The target is a hemerythrin domain-containing protein from Sphingomonas sp.

Target sequence: MTPLVSDETRLRARENARTQALPNRVVQLIIDDHNRIERAFEAVRSASTAESQRGAELELANLLNGHAAAEETVIYPELVDNSQHGAAFMGYEEQAATKVQLALLSKLEPLTQDYLDKLEHIRGAVTHHMYQEENSWLVTLERGLLSDDRVRVRARYKEEMRRFAAPAAENERGEDERSVMSWGGAWSDALTG

Starting minibinder sequence: MISRAEYLRRASAVIDELIERAKRGTLDDDSFDEIVKRHIPDIDPFTLAVLDIFVRQIARRRR

Predicted structure:
């Protein structure tokens, strides 16, 4: 059993990662996305109607899927190149599990206790995943990157995030063998029907 | 049952070998299974499926 990490410890790790930021650090962009994800979880939790909770749930799922795709496409391969293989795989596995759990959440009735319990379970797992990245994995990665590589990685991360925000982007330049590995997108589409 | 730290160590070892083989074009289904079994003999099916996809993605990706 892994000991629970307190909110204080987690937020301190985020602030430490943020304060070491240089201009154009990808870590800053990732932390910004993690903050958006946290707000998206709160929006789902605080929704007062079934319709608004489903709407917030869709926004959360889209945000998590886009963030995960950008990390899996850009960040985790860099972790591998920096000899952080276990972290890369753990991150990938945790995101795959989250995508499955989001699909299960979509089958539960909004506003019920079962829905809220599943939502909190997902939030806890995602929060721990973000902590692992902010506390160690990303800071270690950034220290291992050369200056030109830091610029390239940041730019690539931004581009991948943009692809999930633009409905047509998948058909032009992002399509390749990596699309087979976008489980969340395919699973999300299949399970939301 | 192994700890998360031990899981990470084993995952790191198997991933290093798998990616190296995949990049050289010497990884197939049989050698993939053999390498994984050597490092994580009790790997659960979900984790195994994710590992397969992850390794293929890493080996084929442009950075």
């Amino acid at each position: 059993m892994t000991p629970l990490v307190s909110d204080e410890t987690r937020l301190r790790a985020r602030e430490n990662a943020r304060t070491q930021a240089l201009p154009n650090r990808v870590v800053q962009l990732i932390i910004d996305d993690h903050n958006r994800i946290e707000r998206a979880f709160e929006a789902v939790r605080s929704a007062s109607t079934a319709e608004s909770q489903r709407g917030a749930e869709l926004e959360l799922a889209n945000l998590l899927n886009g963030h995960a795709a950008a990390e899996e496409t850009v960040i985790y391969p860099e972790l591998v190149d920096n000899s952080q293989h276990g972290a890369a795989f753990m991150g990938y596995e945790e995101q795959a599990a989250t995508k499955v759990q989001l699909a299960l959440l979509s089958k539960l009735e909004p506003l019920t206790q079962d829905y809220l319990d599943k939502l909190e379970h997902i939030r806890g797992a995602v929060t721990h995943h973000m902590y692992q990245e902010e506390n160690s994995w990303l800071v270690t990665l950034e220290r291992g990157l050369l200056s030109d590589d830091r610029v390239r990685v940041r730019a690539r991360y931004k581009e991948e995030m943009r692809r999930f925000a633009a409905p047509a982007a998948e058909n032009e330049r992002g399509e390749d063998e990596r699309s087979v590995m976008s489980w969340g997108g395919a699973w999300s589409d299949a399970l939301t029907g | 049952m192994i700890s998360r730290a031990e899981y990470l160590r084993r995952a790191s070892a198997v991933i290093d070998e798998l990616i190296e083989r995949a990049k050289r074009g010497t990884l197939d289904d049989d050698s993939f299974d053999e390498i994984v079994k050597r490092h994580i003999p009790d790997i659960d099916p979900f984790t195994l499926a994710v590992l397969d996809i992850f390794v293929r993605q890493i080996a084929r990706r442009r950075r």

All structures here are computed, as is every verdict on whether a swap helps, harms or preserves binding; nothing is measured.

Does A49→L tend to improve or spoil binding to the target?

Result: It is predicted to spoil it. Binder A49, in helix 3, has no lasting contact with the target, and with leucine there the complex cannot be modelled with confidence. The larger side chain may be hard to accommodate, but no lost contact explains the outcome. The starting sequence remains the working design.

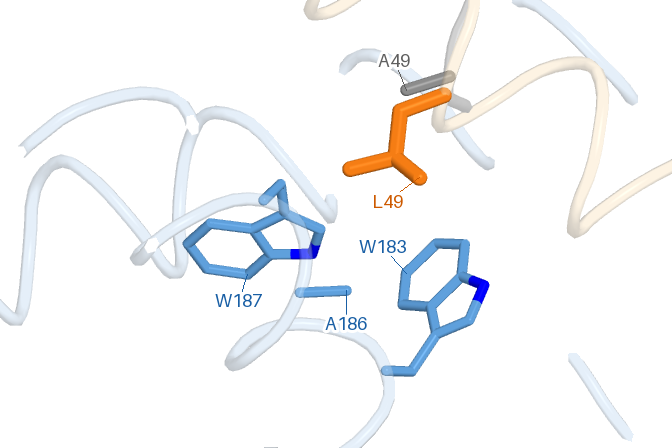
A49→L near target W183, A186 and W187, with the old side chain gray, the new one orange and target residues blue. The close-ups each come from a single predicted structure, whose polar contacts are dashed; the text goes by what most predictions agree on, which may be fewer bonds.

Is R63→F a gain-of-affinity swap?

Result: No, predicted affinity is about the same. R63, at the binder's tail end, forms a salt bridge with target D81, whereas phenylalanine finds no steady partner. Meanwhile binder R61 pairs with target E78, and binder R56 and R60 settle against target W183 and V180, which may offset the loss. The swap is not kept.

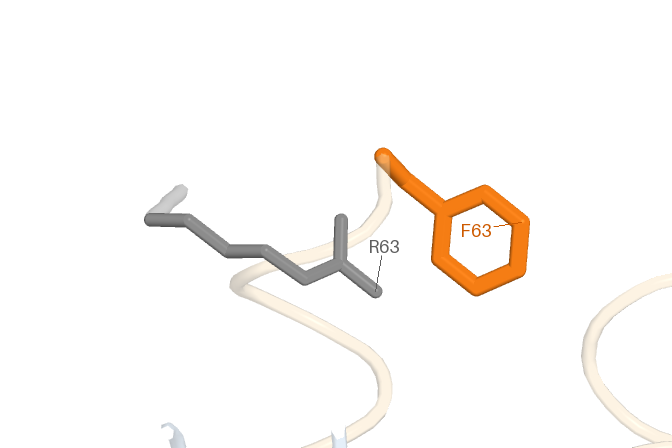
R63→F, with the old binder laid onto the new pose and no target residue close enough to draw.

Does L8→E + D16→E + L51→M + I53→E weaken the interaction between binder and target?

Result: No, the modelled interaction tightens greatly. In helix 1, E8 keeps leucine's contacts with target G86 and M90 and adds A87, while the longer E16 rests on target H85, which aspartate only grazed. In helix 3, M51 lies against target F89 as leucine did, and E53 adds a hydrogen bond to target Y92 that isoleucine could not make.

The binder shifts, bringing its L27 and V55 onto target W187 and its A22 onto L191, though its V50 leaves F89. Glutamate may suit these sites because it offers both carbon atoms for packing and a polar tip, but no single swap can take the credit. All four enter the working design.

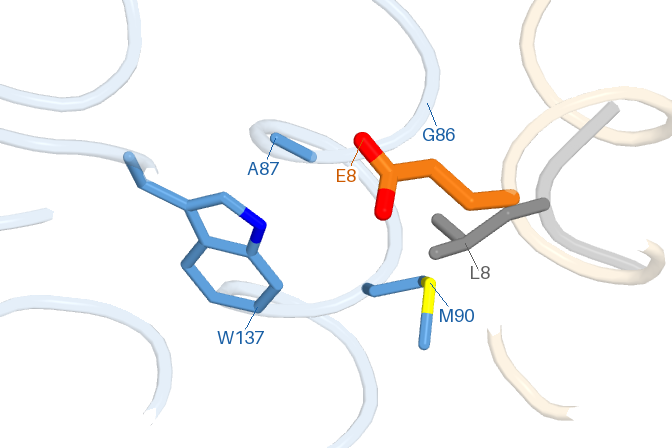
L8→E with target G86, A87, M90 and W137.

Is binding improved or spoiled by E8→F + K23→F + L27→I + R63→Q?

Result: Predicted binding is far worse. F8 touches the same target residues as glutamate, and position 23 in helix 1 stays off the target. In the loop, I27 loses leucine's hold on target W187 and S188, and Q63 gives up the tail's faint contact with A190 and G193. The binder moves, and its S12 no longer hydrogen-bonds to the backbone of target G86. The added aromatic rings bring no new contacts, and the variant is set aside.

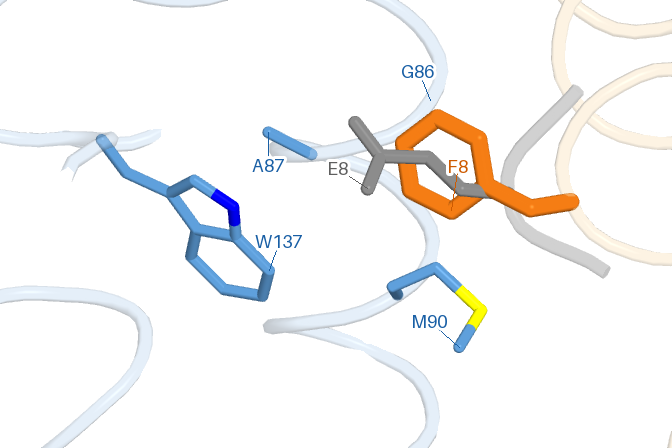
E8→F with target G86, A87, M90 and W137.

Does L27→A + V50→M + E53→I + V55→A raise affinity?

Result: No, it reduces predicted affinity. The alanines at loop position 27 and helix 3 position 55 both lose target W187, probably being too short to reach it. I53 loses the hydrogen bond and packing with target Y92. M50 keeps target E93 but trades Y92 and A96 for F89 and W187, and in the shifted pose binder F46 leaves target A96 and A97. The damage could come from any of these losses, and none of the swaps is kept.

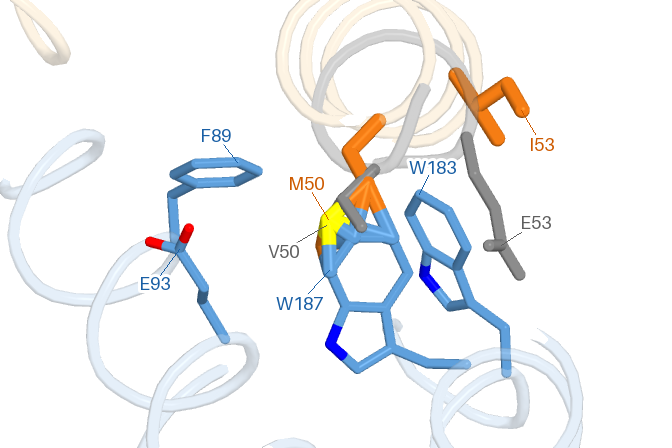
V50→M and E53→I near target F89, E93, W183 and W187, with the old binder laid onto the new pose.

Is the interaction weakened by R4→F + A11→E + L18→Y + F46→W?

Result: Yes, the prediction is far weaker, with no reliable pose. In the working design's helix 1, R4 forms a salt bridge with target E94, hydrogen-bonds to H128 and lies along M90, while A11 touches target F89 and L18 touches W187. F46, in helix 3, covers target A96, A97 and V100. Phenylalanine cannot supply arginine's polar bonds, and the other swaps add bulk or charge at nonpolar contacts, so there are several plausible causes. The working design stands.

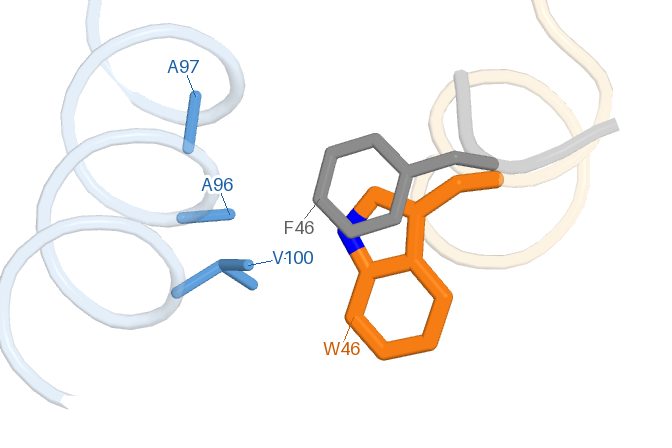
F46→W near target A96, A97 and V100, with the variant laid onto the earlier design's pose.

Does I58→T tend to help or harm binding?

Result: It is expected to harm it. I58, in helix 3, sits against target V80, which the smaller, more polar threonine hardly reaches. The pose shifts and binder A59 leaves target L191. In this setting the loss of nonpolar packing seems to matter, and isoleucine stays.

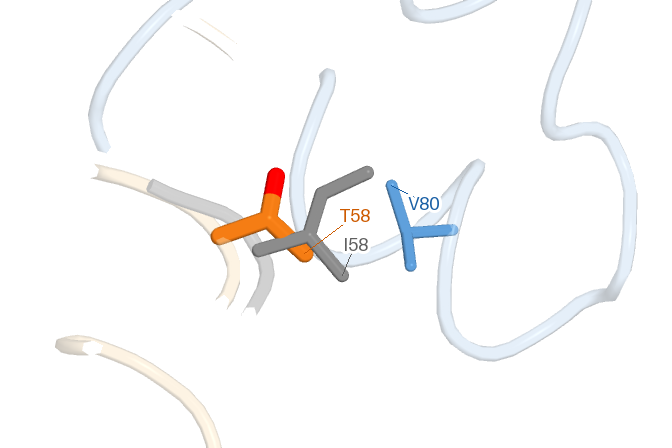
I58→T with target V80.

Is Q57→K a gain-of-affinity swap?

Result: Yes, predicted affinity improves. Q57, in helix 3, both hydrogen-bonds to target Y92 and leans on it, and lysine keeps only the packing. Elsewhere binder V55 gains target W183 and binder R62 gains A190, while binder A59 loses L191. The glutamine's hydrogen bond appears dispensable, and the benefit may come from these neighbouring adjustments. K57 joins the working design.

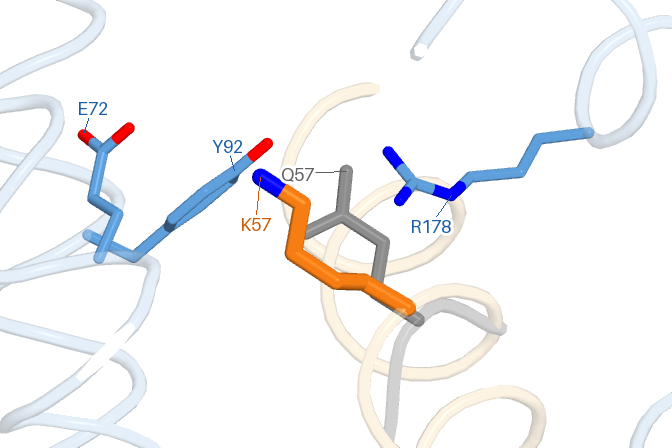
Q57→K with target E72, Y92 and R178.

Does V55→G weaken the interaction?

Result: Yes, the computed interaction is much weaker. V55, in helix 3, rests against target W183 and W187, and glycine has no side chain to offer them. The binder shifts, and although its E16 gains target H85, the hydrogen bonds from binder Y7 to target E93 and binder E53 to target Y92 disappear. Lost packing on the tryptophans is a likely cause, and glycine may also loosen the helix. Valine stays.

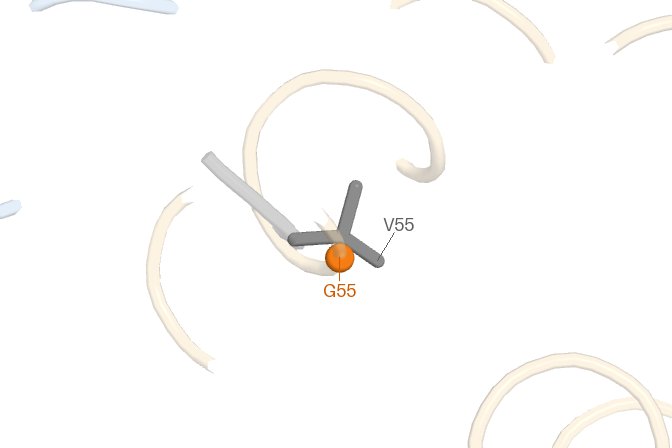
V55→G, with the old binder laid onto the new pose and no target residue close enough to draw.

Does E8→V + L18→F + R56→V + R62→H tend to improve or spoil binding?

Result: It is predicted to spoil it badly. In helix 1, V8 keeps target G86 and M90 but loses A87 and the hydrogen bond glutamate now makes to W137, and F18 loses leucine's contacts with target W183 and W187. V56, in helix 3, also lets go of W183. In the tail, H62 reduces a salt bridge with target D81 to a hydrogen bond and leaves A190. The shifted helix 1 gains contact with target H85 and F89, apparently too little to compensate. The variant is dropped.

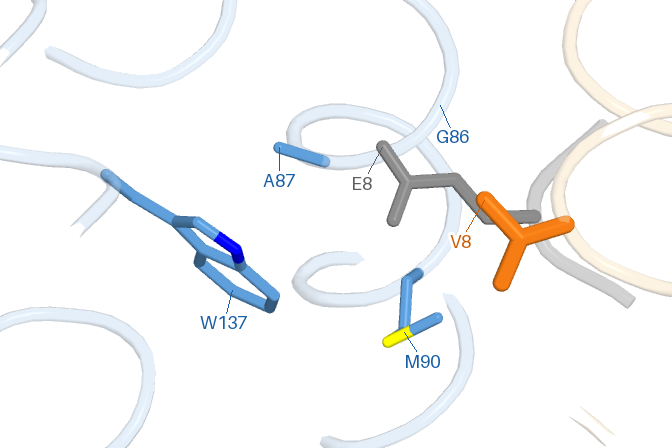
E8→V with target G86, A87, M90 and W137.

Does E8→T + E16→I + L18→F, all in helix 1, bring a gain in affinity?

Result: No, modelled affinity falls. T8, like valine, misses target A87 and W137, and F18 again comes away from target W183 and W187. I16 does make firmer contact with target H85, but the binder moves and its R4 loses target H128. The recurring losses suggest that glutamate's reach at 8 and leucine's shape at 18 are useful, though neither is tested alone. The working design is unchanged.

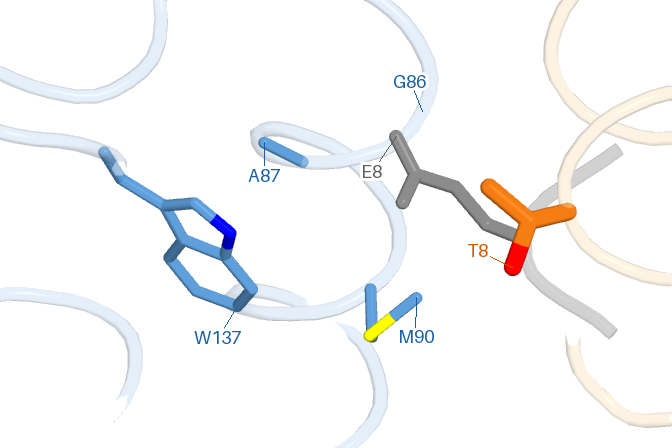
E8→T with target G86, A87, M90 and W137.

Does I15→E + R56→H + R60→V + R61→E weaken the interaction?

Result: Yes, it is predicted to weaken sharply, and no dependable pose emerges. Before the swaps, I15 in helix 1 lies against target H85. In helix 3, R56 rests on target W183, R60 only brushes R178, and R61 lies on P77 while forming salt bridges with E78 and D81. Glutamate at 61 could be repelled by those acidic residues, and at 15 it puts charge in place of a nonpolar contact. Their effects cannot be separated, and none of the swaps is kept.

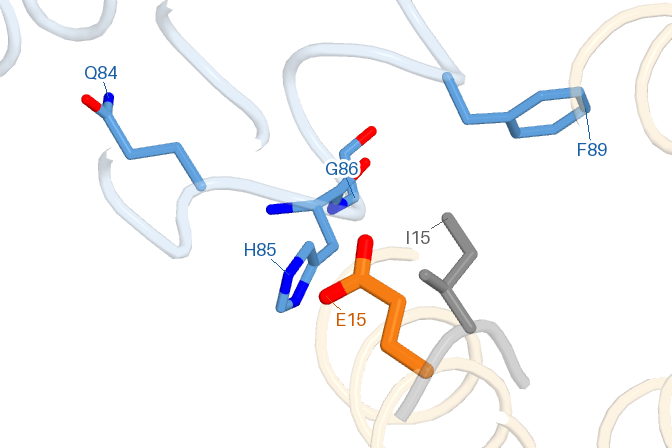
I15→E near target Q84, H85, G86 and F89, with the variant laid onto the earlier design's pose.

Is binding improved or spoiled by A11→S + S12→G + I58→T?

Result: Predicted binding improves. In helix 1, S11 skims target G86 and F89 much as alanine did, and G12 gives up serine's hydrogen bond to the backbone of target G86. In helix 3, T58 this time keeps its contact with target V80. The binder resettles, with its I15 on target F89, E16 on H85 and E53 on W187, while its R4 loses the hydrogen bond to H128, Y7 leaves F89 and E8 leaves A87.

Removing the side chain at 12 may let helix 1 sit differently against the target. Since I58→T alone was unfavorable in an earlier design, its effect may depend on its surroundings, or the other swaps may outweigh it. All three pass into the working design.

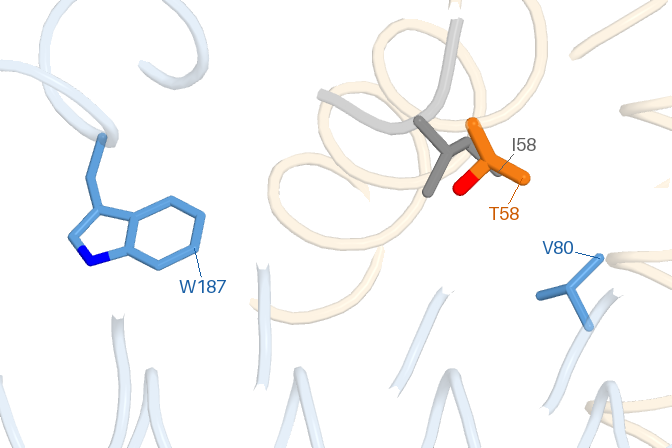
I58→T with target V80 and W187.

Is T47→S a gain-of-affinity swap?

Result: No, computed affinity drops. T47, in helix 3, hydrogen-bonds to target E93 and presses on F89. Serine keeps the bond but loses the packing, which points to threonine's methyl group as the useful difference. The pose shifts, restoring some helix 1 contacts but taking binder E53 off target W187. Threonine stays.

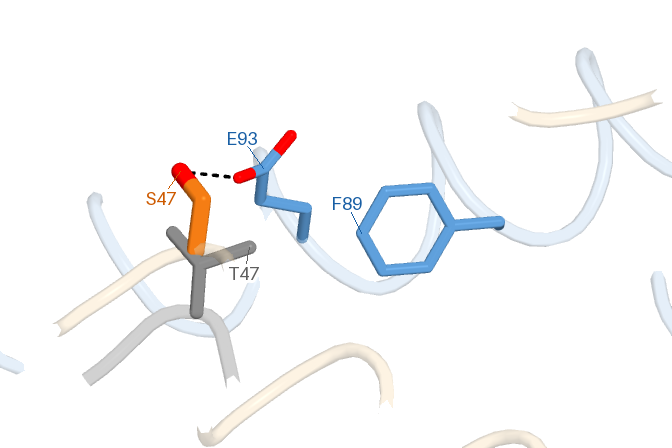
T47→S with target F89 and E93.

Does E16→R weaken the interaction?

Result: Yes, the prediction is far weaker and gives no trustworthy pose. E16, in helix 1, lies against target H85. Aspartate and isoleucine at this position both allowed a modelled complex, so arginine's length or positive charge may be the difficulty, although the contacts do not settle it. Glutamate stays.

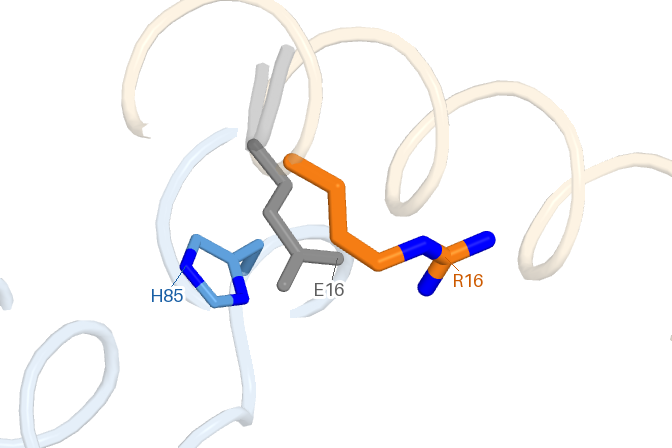
E16→R near target H85, with the variant laid onto the earlier design's pose.

The best design overall carries L8→E + A11→S + S12→G + D16→E + L51→M + I53→E + Q57→K + I58→T. It has a confidently modelled interface and is predicted to bind far better than the start.

Final sequence: MISRAEYERRSGAVIEELIERAKRGTLDDDSFDEIVKRHIPDIDPFTLAVMDEFVRKTARRRR

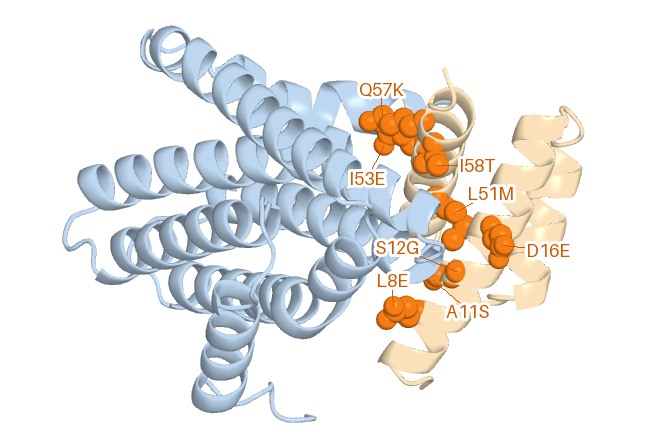
The final complex, with the target pale blue, the binder pale orange and the side chains that differ from the start as orange spheres.

What does this target want from a binder?

The predictions favor nonpolar cover for the target's helical surface from V80 to V100, supplied by binder helices 1 and 3. Binder I15, M51 and F54 gather around target F89, with F54 also reaching V80, A88 and Y92. Binder V50 meets target Y92, A96 and W187, and F46 covers A96, A97 and V100.

Around them, the models favor side chains that both pack and make polar bonds: binder R4 for target E94, Y7 and T47 for E93, E8 for W137, E53 for Y92 and R61 for D81. They also favor glutamate at binder 16, against target H85, and lysine over glutamine at 57. Serine at 11, glycine at 12 and threonine at 58 are supported only as a set.

The clearest things to avoid, judging by single swaps, are leucine at binder 49, glycine at 55, serine at 47 and arginine at 16. With less certainty, since they come in combinations, the predictions also disfavor aromatic rings at 4 and 18, replacing E8, and acidic residues at 15 and 61.